The site on this STAS domain-containing protein from Methanobrevibacter posed a problem of mixed chemistry. Its helices, strands and loops set hydrophobic side chains beside acidic and basic ones, so a nanobody had to cover nonpolar surface without stranding charges away from water or a partner.

Target sequence: MLINIGAEFGTHLETSEVAVELIDILNKIPKDDFIIDFKDVSFITMNFAQAYYNAKYQSEKRISEINISDEISVVMGAADEACNP

Starting nanobody: EVQLVESGGGLVQPGGSLRLSCAASGFDFDIFSMSWVRQAPGKGLEWVATISAVSLSTDYVDSVKGRFTISRDNAKKSLYLQMNSLRAEDTAVYYCAASYFGDDSDPTAADYRGQGTLVTVSS

Predicted starting complex, target first:
């Protein structure tokens, strides 16, 4: 299932609460596989990114990401490594 | 079972108002983005308005901006469309449509759509 998170949360993903809410909603959907499309996301914080990956790796769902811009990929990559050593 | 039931359609004069309702059941209404789509006689489906699941942000087709207002009541599992300053070109069958949270697909192709309610704007 393809999810445009910018359409629901906006272009700036700034808080851990947004990340937790996103994964909580995915866990309620009766599908097993999700592709998170970052095409409309231009800014994230490390707080969002760490909470996102922490919640992702605790979820039973298969979650993947596409269209992560070069600008946010460094923060996303660092948070991913921190949550999945 | 997912059910979407529209009501509130009818015959109205140009410049008049109607309020459409959509009653939803059989799913977790709170995590769905809700839309109105319409089909004019002899034409295809046209997207009218959307209200998102979480941020409750709204978006409208240009032809209805300033005249139509989409709203939802999650406690009542209901979607509404307040239509003001109606014009003859607003004549259509209006459908309620549901898409999962974050589904950016075309609402006119949504898998969950009601049977529709007819709005006729005529002198």
């Amino acid at each position: 299932m393809l999810i445009n998170i910018g359409a629901e949360f906006g272009t700036h993903l700034e808080t851990s609460e947004v990340a937790v809410e996103l994964i909580d909603i995915l866990n309620k959907i009766p599908k097993d596989d999700f592709i998170i499309d970052f095409k409309d996301v231009s800014f994230i914080t490390m707080n969002f990114a760490q909470a996102y990956y922490n919640a992702k790796y605790q979820s039973e769902k298969r979650i993947s990401e596409i269209n992560i811009s070069d600008e946010i990929s460094v923060v996303m990559g660092a948070a991913d490594e921190a949550c999945n050593p | 079972e997912v059910q979407l039931v529209e009501s509130g359609g009818g015959l109205v004069q140009p410049g008049g108002s109607l309020r459409l309702s959509c009653a939803a059941s059989g799913f977790d209404f709170d995590i769905f983005s809700m839309s109105w789509v319409r089909q004019a006689p002899g034409k295809g489906l046209e997207w009218v308005a959307t209200i998102s699941a979480v941020s409750l942000s709204t978006d409208y087709v240009d032809s209805v901006k300033g005249r139509f207002t989409i709203s939802r009541d999650n406690a009542k599992k209901s979607l509404y469309l307040q239509m003001n300053s109606l014009r003859a070109e607003d004549t259509a069958v209006y459908y309620c449509a549901a898409s999962y949270f974050g589904d950016d697909s075309d609402p006119t192709a949504a898998d969950y759509r009601g049977q529709g309610t007819l709005v006729t704007v005529s002198s």

Every structure and outcome here came from computation rather than measurement. Residues are numbered sequentially along each chain, not by an antibody scheme. The starting nanobody, which could not be placed reliably on the target, served as the first running best.

Leu56Gly + Ala109Glu on this binder was predicted to bind about as well as the starting design. Neither Gly56 in CDR2 nor Glu109 in CDR3 made a lasting contact with the target, and without a reliable starting complex there was no telling what the old side chains had done. Both mutations were dropped.

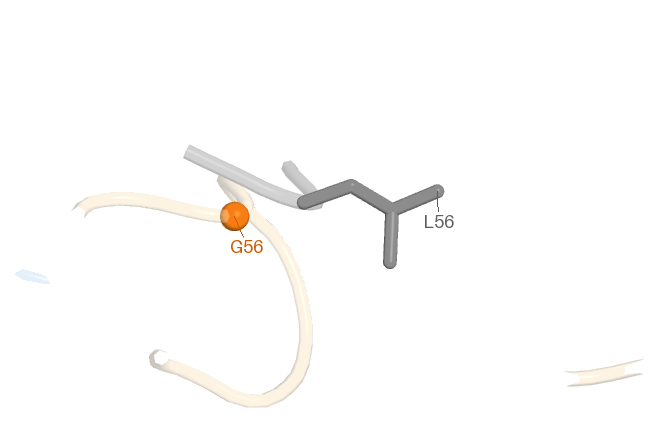
Leu56Gly is shown with the old side chain gray and the new one orange; target residues, blue in close-ups, are too distant to appear here. The close-ups each come from a single predicted structure, whose polar contacts are dashed; the discussion ignores those that don't recur across predictions.

In silico, Asp111Glu raised the expected affinity for the target and became the running best. This CDR3 mutation kept the negative charge and lengthened the side chain by a methylene. Glu111 had no persistent partner on the target, so direct contacts did not explain the gain, though an effect on the loop's conformation was possible.

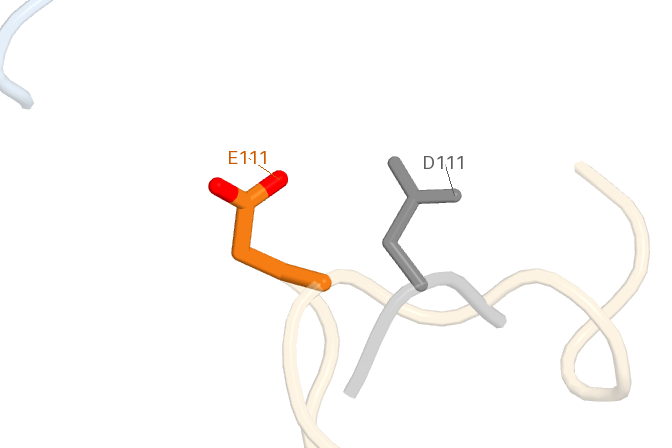
Asp111Glu is shown with no target residue near enough to draw.

Ser52Met + Phe101Trp + Asp104Ser weakened predicted binding and was discarded. In the running best, binder Ser52 had grazed target Glu8, while Phe101 in CDR3 lay against target Ile3, Glu8, Phe9, Leu22 and Ile25. Binder Asp104 had hydrogen-bonded to target Asn4 and formed a salt bridge with Lys39. The variant had no dependable binding geometry. The larger indole or the missing carboxylate could have been responsible, but neither could be separated from the methionine.

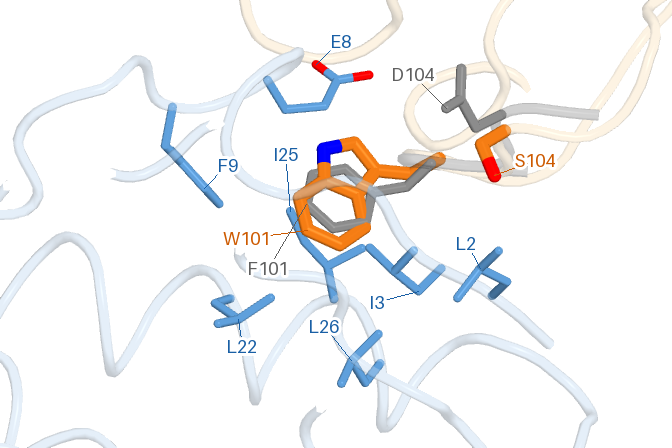
Phe101Trp and Asp104Ser are shown with target residues including Ile3, Glu8, Phe9, Leu22 and Ile25.

Ser57Val, in the binder's CDR2, strengthened modelled binding and was carried forward. Serine had only brushed target Ala7, whereas valine rested against target Phe9, a suitable partner for a branched hydrocarbon. Nearby, binder Ser52 gained packing and a hydrogen bond to the backbone of target Glu8, and binder Val54 traded its backbone hydrogen bond to Glu8 for packing against target Glu21. Binder Ile31 and Tyr100 lost touch with target Lys28 and Pro30, respectively. The benefit may have come from this resettling as well as from the valine's own contact.

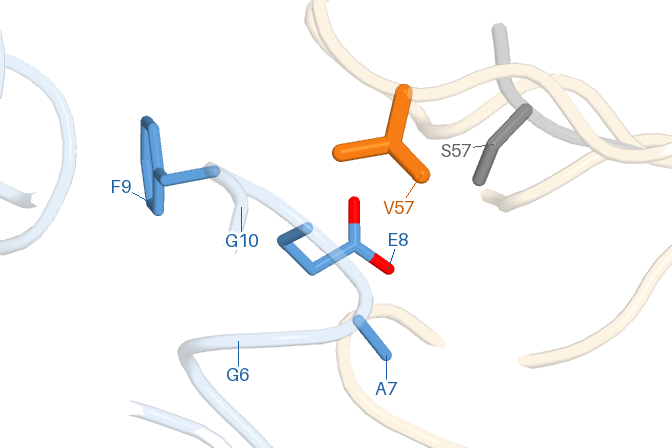
Ser57Val is shown beside the target stretch from Gly6 to Gly10, including Phe9.

With Ser52Asn + Ala53His in place, the target was predicted to be engaged far worse than by the running best. Both original CDR2 residues had held target Glu8, Ser52 by bonding to its backbone and Ala53 through the binder's own backbone. The variant could not be positioned with confidence and was set aside. Such close approach probably left little room for added bulk at one or both positions.

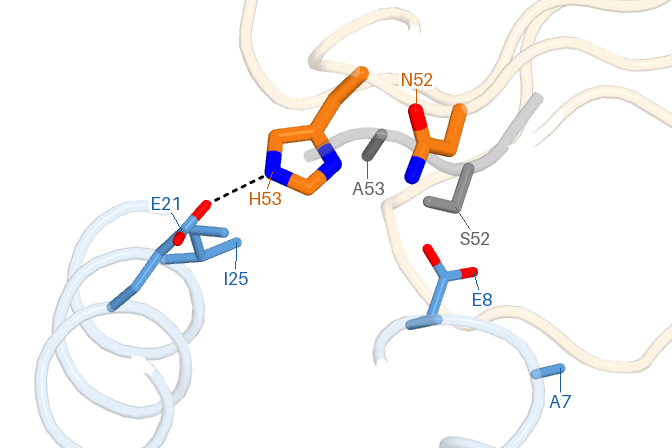
Ser52Asn and Ala53His are shown with target Ala7, Glu8, Glu21 and Ile25.

The binder was altered by Tyr100Asn + Phe101Asp + Gly102Ala. Its computed grip loosened greatly, and the running best stood. Binder Tyr100 had leaned on target Met1, and Phe101 had occupied the largely hydrophobic patch, by now including target Leu26 and Ile29. The backbone of Gly102 had hydrogen-bonded to the backbone of target Asn4 and to Glu8. No credible complex remained. Burying a carboxylate among aliphatic side chains would be costly, although the other mutations could also have contributed.

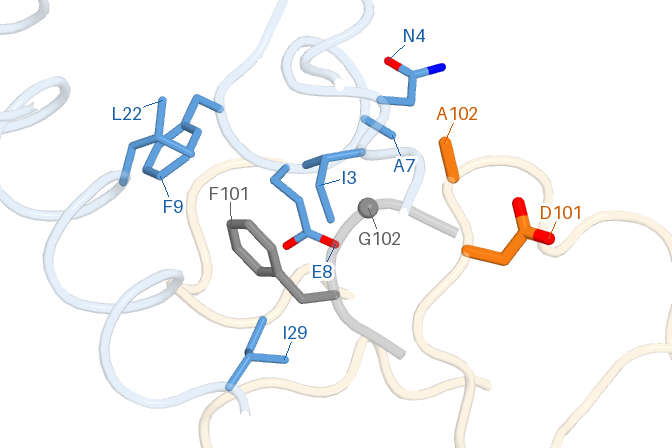
Phe101Asp and Gly102Ala are laid onto the earlier design's pose, near target residues including Ile3, Asn4, Glu8, Phe9 and Leu22.

Leu56Arg on this binder was predicted to bind the target more loosely and was not kept. Like leucine, the CDR2 arginine lay against target Phe9, and it added a salt bridge to target Glu21. Meanwhile binder Phe101 lost contact with target Ile29. In this background, the ion pair may not have repaid the cost of desolvating its charges and disturbing the ring's fit.

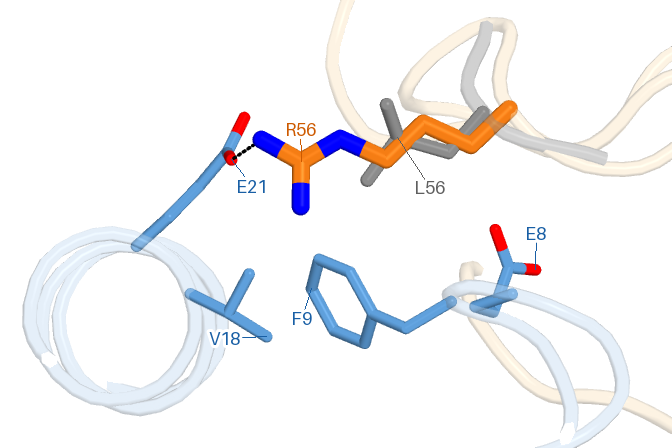
Leu56Arg is shown with target Glu8, Phe9, Val18 and Glu21.

In silico, Phe101Leu sharply lowered the expected affinity and was rejected. The phenyl ring had reached from target Ile3 on a strand to Phe9, Leu22, Ile25 and Leu26 on the helices, and with leucine the binder found no well-defined placement. Because this mutation came alone, it showed that hydrophobicity was not sufficient here. The patch seemed to need the reach and flat face of an aromatic ring.

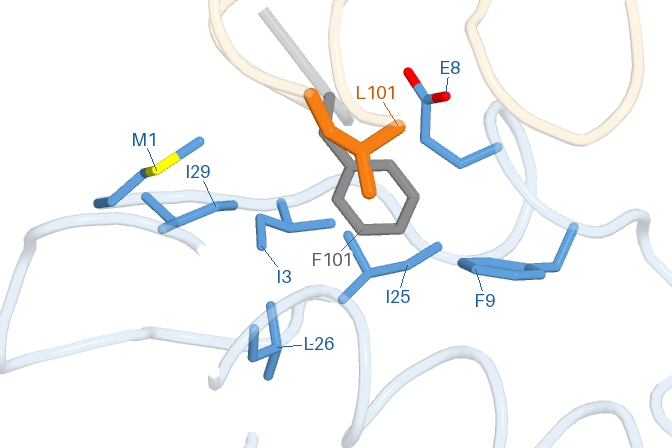
Phe101Leu is shown among target Met1, Ile3, Glu8, Phe9, Ile25, Leu26 and Ile29.

Ser52Asn had essentially no effect on predicted binding, so serine stayed. Asparagine still lay against target Glu8 but bonded to the backbone of Ala7 instead. The backbones of binder Val54 and Ser55 gained hydrogen bonds to Glu8, and binder Ile31 regained target Lys28. In exchange, Val54 left target Glu21, and binder Leu56 and Val57 left target Phe9. These shifts apparently cancelled, which implicated Ala53His, alone or together with asparagine, in the earlier double mutant's decline.

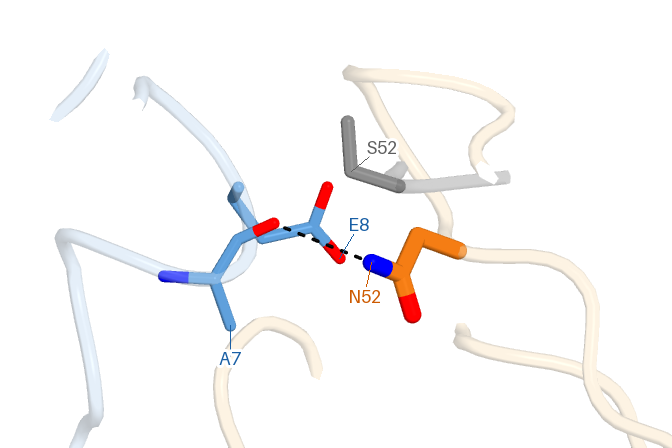
Ser52Asn is shown next to target Ala7 and Glu8.

Val54Asn + Phe101Tyr, in the binder's CDR2 and CDR3, strengthened modelled binding and became the running best. Valine had sat against target Phe9 and Glu21, while asparagine used its amide chemistry to hydrogen-bond with Glu21 and the backbone of target Glu8. Tyr101 kept most of the ring's contacts but lost target Phe9 and Leu26. The new polar bonds were a plausible source of the gain, though neither mutation was isolated.

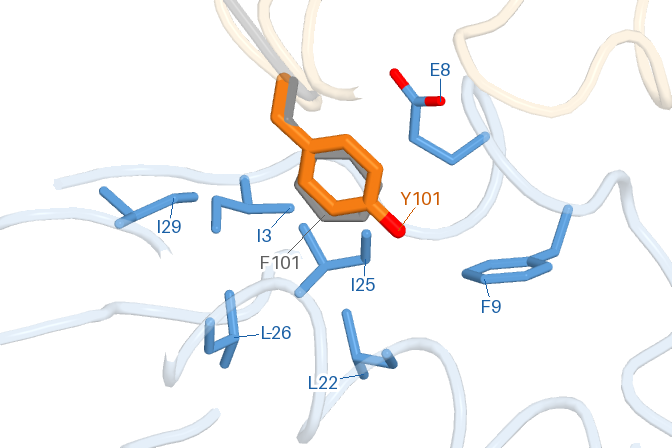
Phe101Tyr is shown among target Ile3, Glu8, Phe9, Leu22, Ile25, Leu26 and Ile29.

With Gly102His + Asp104Thr in place, predicted engagement was far worse than for the running best, and the pair was dropped. Binder Gly102 had supplied backbone hydrogen bonds to target Asn4 and Glu8. Asp104 had bonded to Asn4 and paired with target Lys39, despite the like charge of target Asp40 nearby. The variant lacked a trustworthy pose. Histidine may have obstructed the close approach of the backbones, and neutral threonine could not replace the salt bridge.

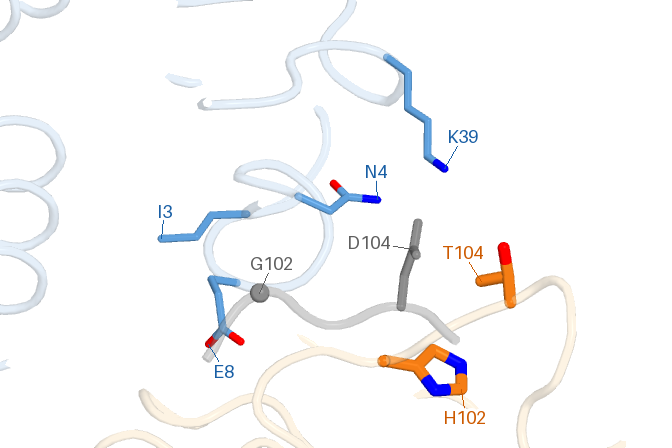
Gly102His and Asp104Thr are laid onto the earlier design's pose, with target Ile3, Asn4, Glu8 and Lys39.

The binder was altered by Ser52Arg + Ala53Tyr. Its computed hold was much looser, and neither mutation was retained. Binder Ser52 had nestled against target Glu8, to which the Ala53 backbone was hydrogen-bonded. With large side chains at both positions, a clear binding mode again disappeared. Crowding was the likely cause, although the shares of arginine and tyrosine were unknown.

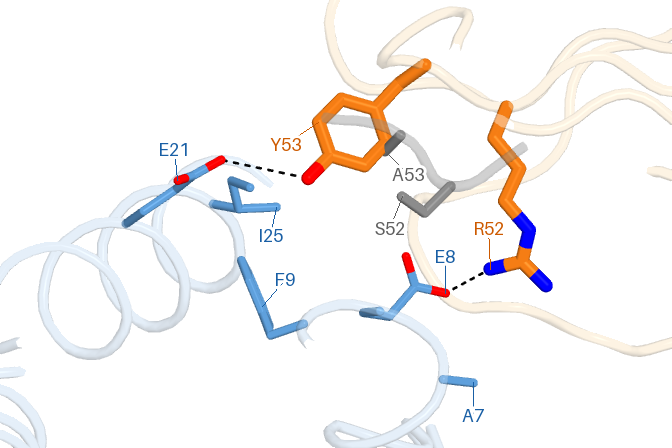
Ser52Arg and Ala53Tyr are shown with target Ala7, Glu8, Phe9, Glu21 and Ile25.

Leu56Arg, on a binder now carrying Asn54 and Tyr101, was predicted to bind more tightly and was adopted. Arginine again preserved leucine's contact with target Phe9 and formed a salt bridge with target Glu21, as its long stem and charged tip allow. These were the same contacts it had made when it fared worse, so they did not explain the reversal. Its value evidently depended on the residues at position 54, position 101 or both.

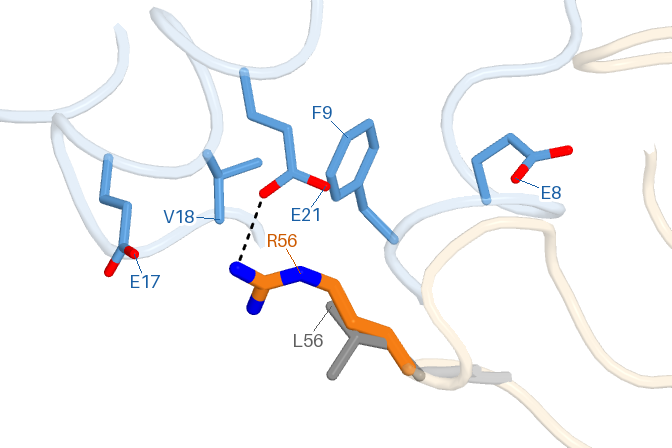
Leu56Arg is shown with target Glu8, Phe9, Glu17, Val18 and Glu21.

In silico, Asn54Thr lowered the expected affinity, leaving the running best unchanged. Threonine kept the hydrogen bond to target Glu21 and added packing against it, while binder Tyr101 picked up target Leu26 and Ile29. The contacts looked richer and so offered no explanation for the decline.

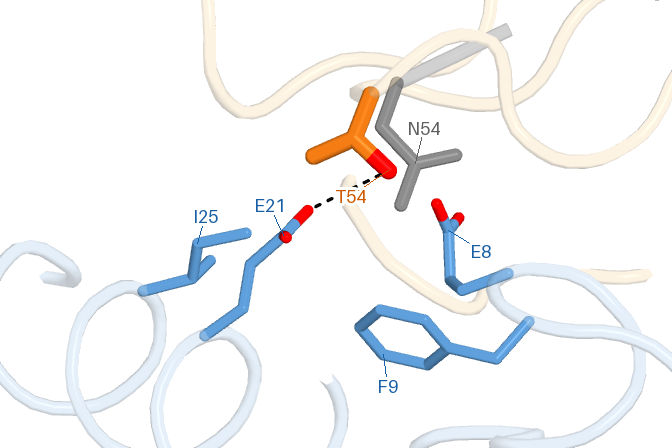
Asn54Thr is shown with target Glu8, Phe9, Glu21 and Ile25.

Ile31Leu + Asn54Thr + Tyr101Phe improved predicted binding, and all were carried forward. In CDR1, residue 31 moved from target Ile25 to Ile29. Thr54 rested against target Glu21 without asparagine's hydrogen bond, and Phe101 added target Phe9 and Ile29 to the contacts tyrosine had made. Since Asn54Thr alone had been unfavorable, the gain presumably required one or both of its companions. A ring without a hydroxyl may have fitted the nonpolar patch better in this setting.

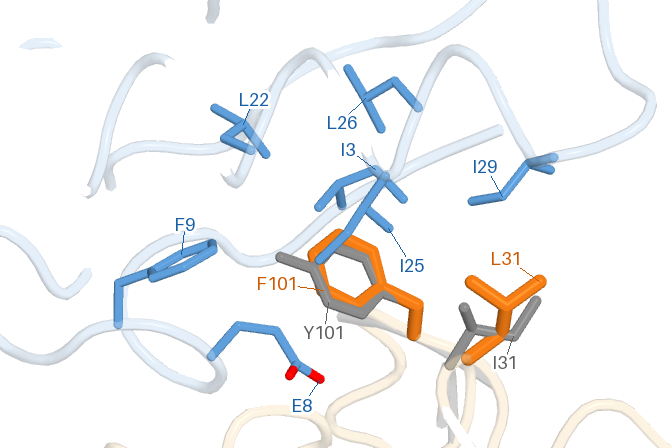
Ile31Leu and Tyr101Phe are shown with target residues including Ile3, Phe9, Leu22, Ile25 and Ile29.

Ser105Thr, in the binder's CDR3, left modelled binding about as it was and was not taken up. Although next to binder Asp104, neither serine nor threonine touched the target consistently, so the extra methyl group probably had nothing to act on.

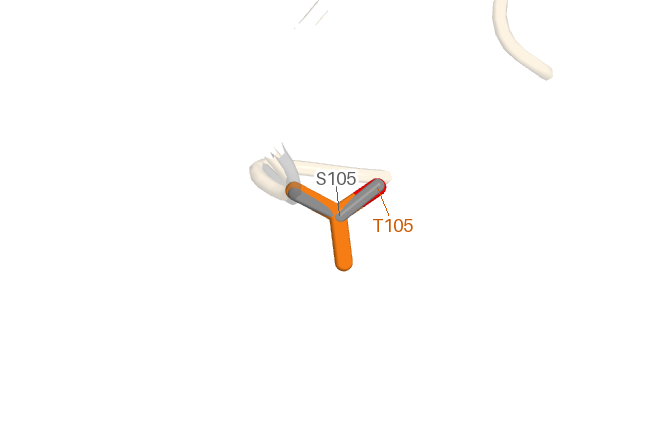
Ser105Thr is shown with no target residue within drawing distance.

With Phe101Gln in place, the target was predicted to be engaged far worse than by the running best, so phenylalanine stayed. Its ring had lain against target Ile3, Glu8, Phe9, Leu22, Ile25 and Ile29, and without it no reliable complex emerged. A flexible, polar amide probably neither filled this mostly nonpolar space nor found partners to replace the water it would shed.

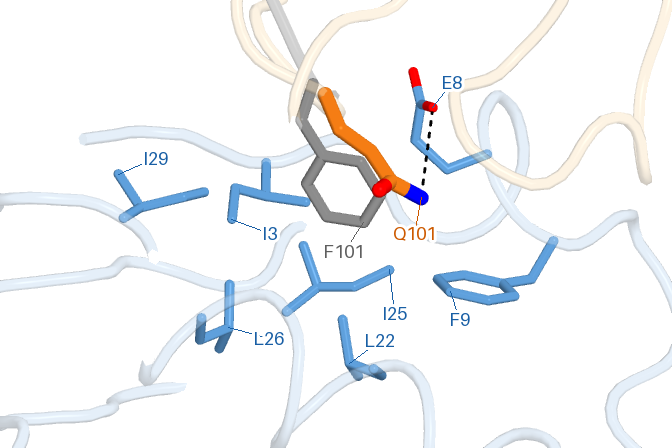
Phe101Gln is shown among target Ile3, Glu8, Phe9, Leu22, Ile25, Leu26 and Ile29.

The binder was altered by Tyr100Ala. Its computed grip on the target tightened, and the mutation was kept. The CDR3 tyrosine had lain against target Met1 and Ile29, whereas alanine only skimmed Met1. Binder Leu31 gained contact with target Lys28. Removing a bulky ring may have let the neighboring loops settle more comfortably, outweighing the packing given up.

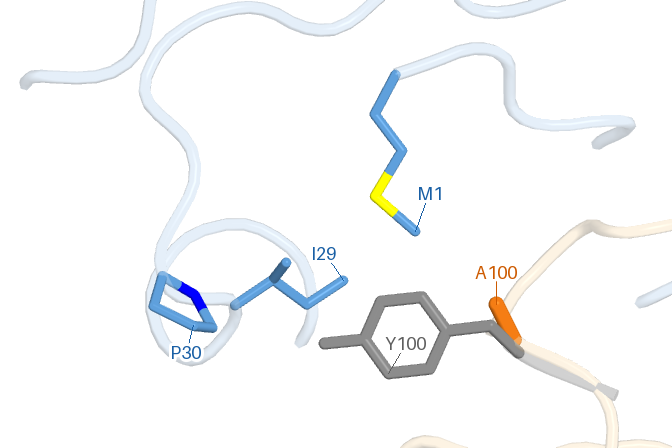
Tyr100Ala is shown with target Met1, Ile29 and Pro30.

That variant was the best overall, differing from the start by Ile31Leu + Val54Thr + Leu56Arg + Ser57Val + Tyr100Ala + Asp111Glu. It was predicted to bind far better than the starting nanobody, through a confidently modelled interface.

Final nanobody: EVQLVESGGGLVQPGGSLRLSCAASGFDFDLFSMSWVRQAPGKGLEWVATISATSRVTDYVDSVKGRFTISRDNAKKSLYLQMNSLRAEDTAVYYCAASAFGDDSDPTAAEYRGQGTLVTVSS

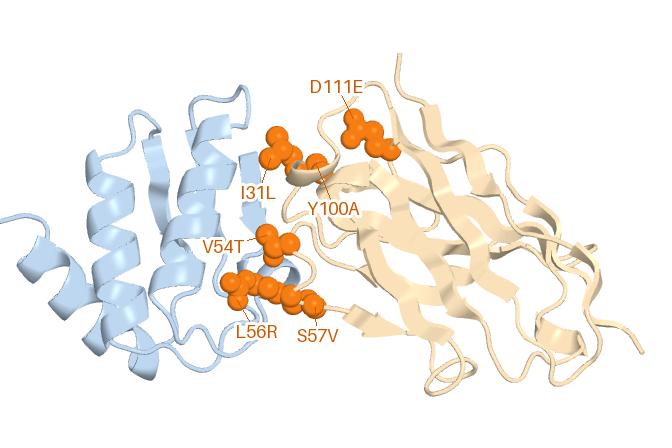
The whole final complex is shown with the target pale blue, the binder pale orange and the side chains that differ from the start as orange spheres.

Above all, the predictions favored phenylalanine at binder position 101, filling the patch formed by target Ile3, Phe9, Leu22, Ile25, Leu26 and Ile29. Tyrosine was also accommodated, but leucine and glutamine each did far worse, and tryptophan and aspartate appeared only in unfavorable combinations. Beside the ring, the best design had a small residue at 100, glycine at 102 for backbone hydrogen bonds to target Asn4 and Glu8, and aspartate at 104 for target Asn4 and Lys39, although 102 and 104 were never varied alone.

In CDR2, the predictions favored compact residues at 52 and 53 against target Glu8, and valine at 57 against target Phe9. Arginine at 56 could span target Phe9 and Glu21, but helped only after positions 54 and 101 had changed. Leucine at 31 touched target Lys28, though its own contribution was not isolated, and glutamate at 111 helped without a lasting contact. The changes to avoid, by these predictions, were removing the aromatic ring at 101, enlarging 52 and 53 together, and replacing Gly102 and Asp104 together.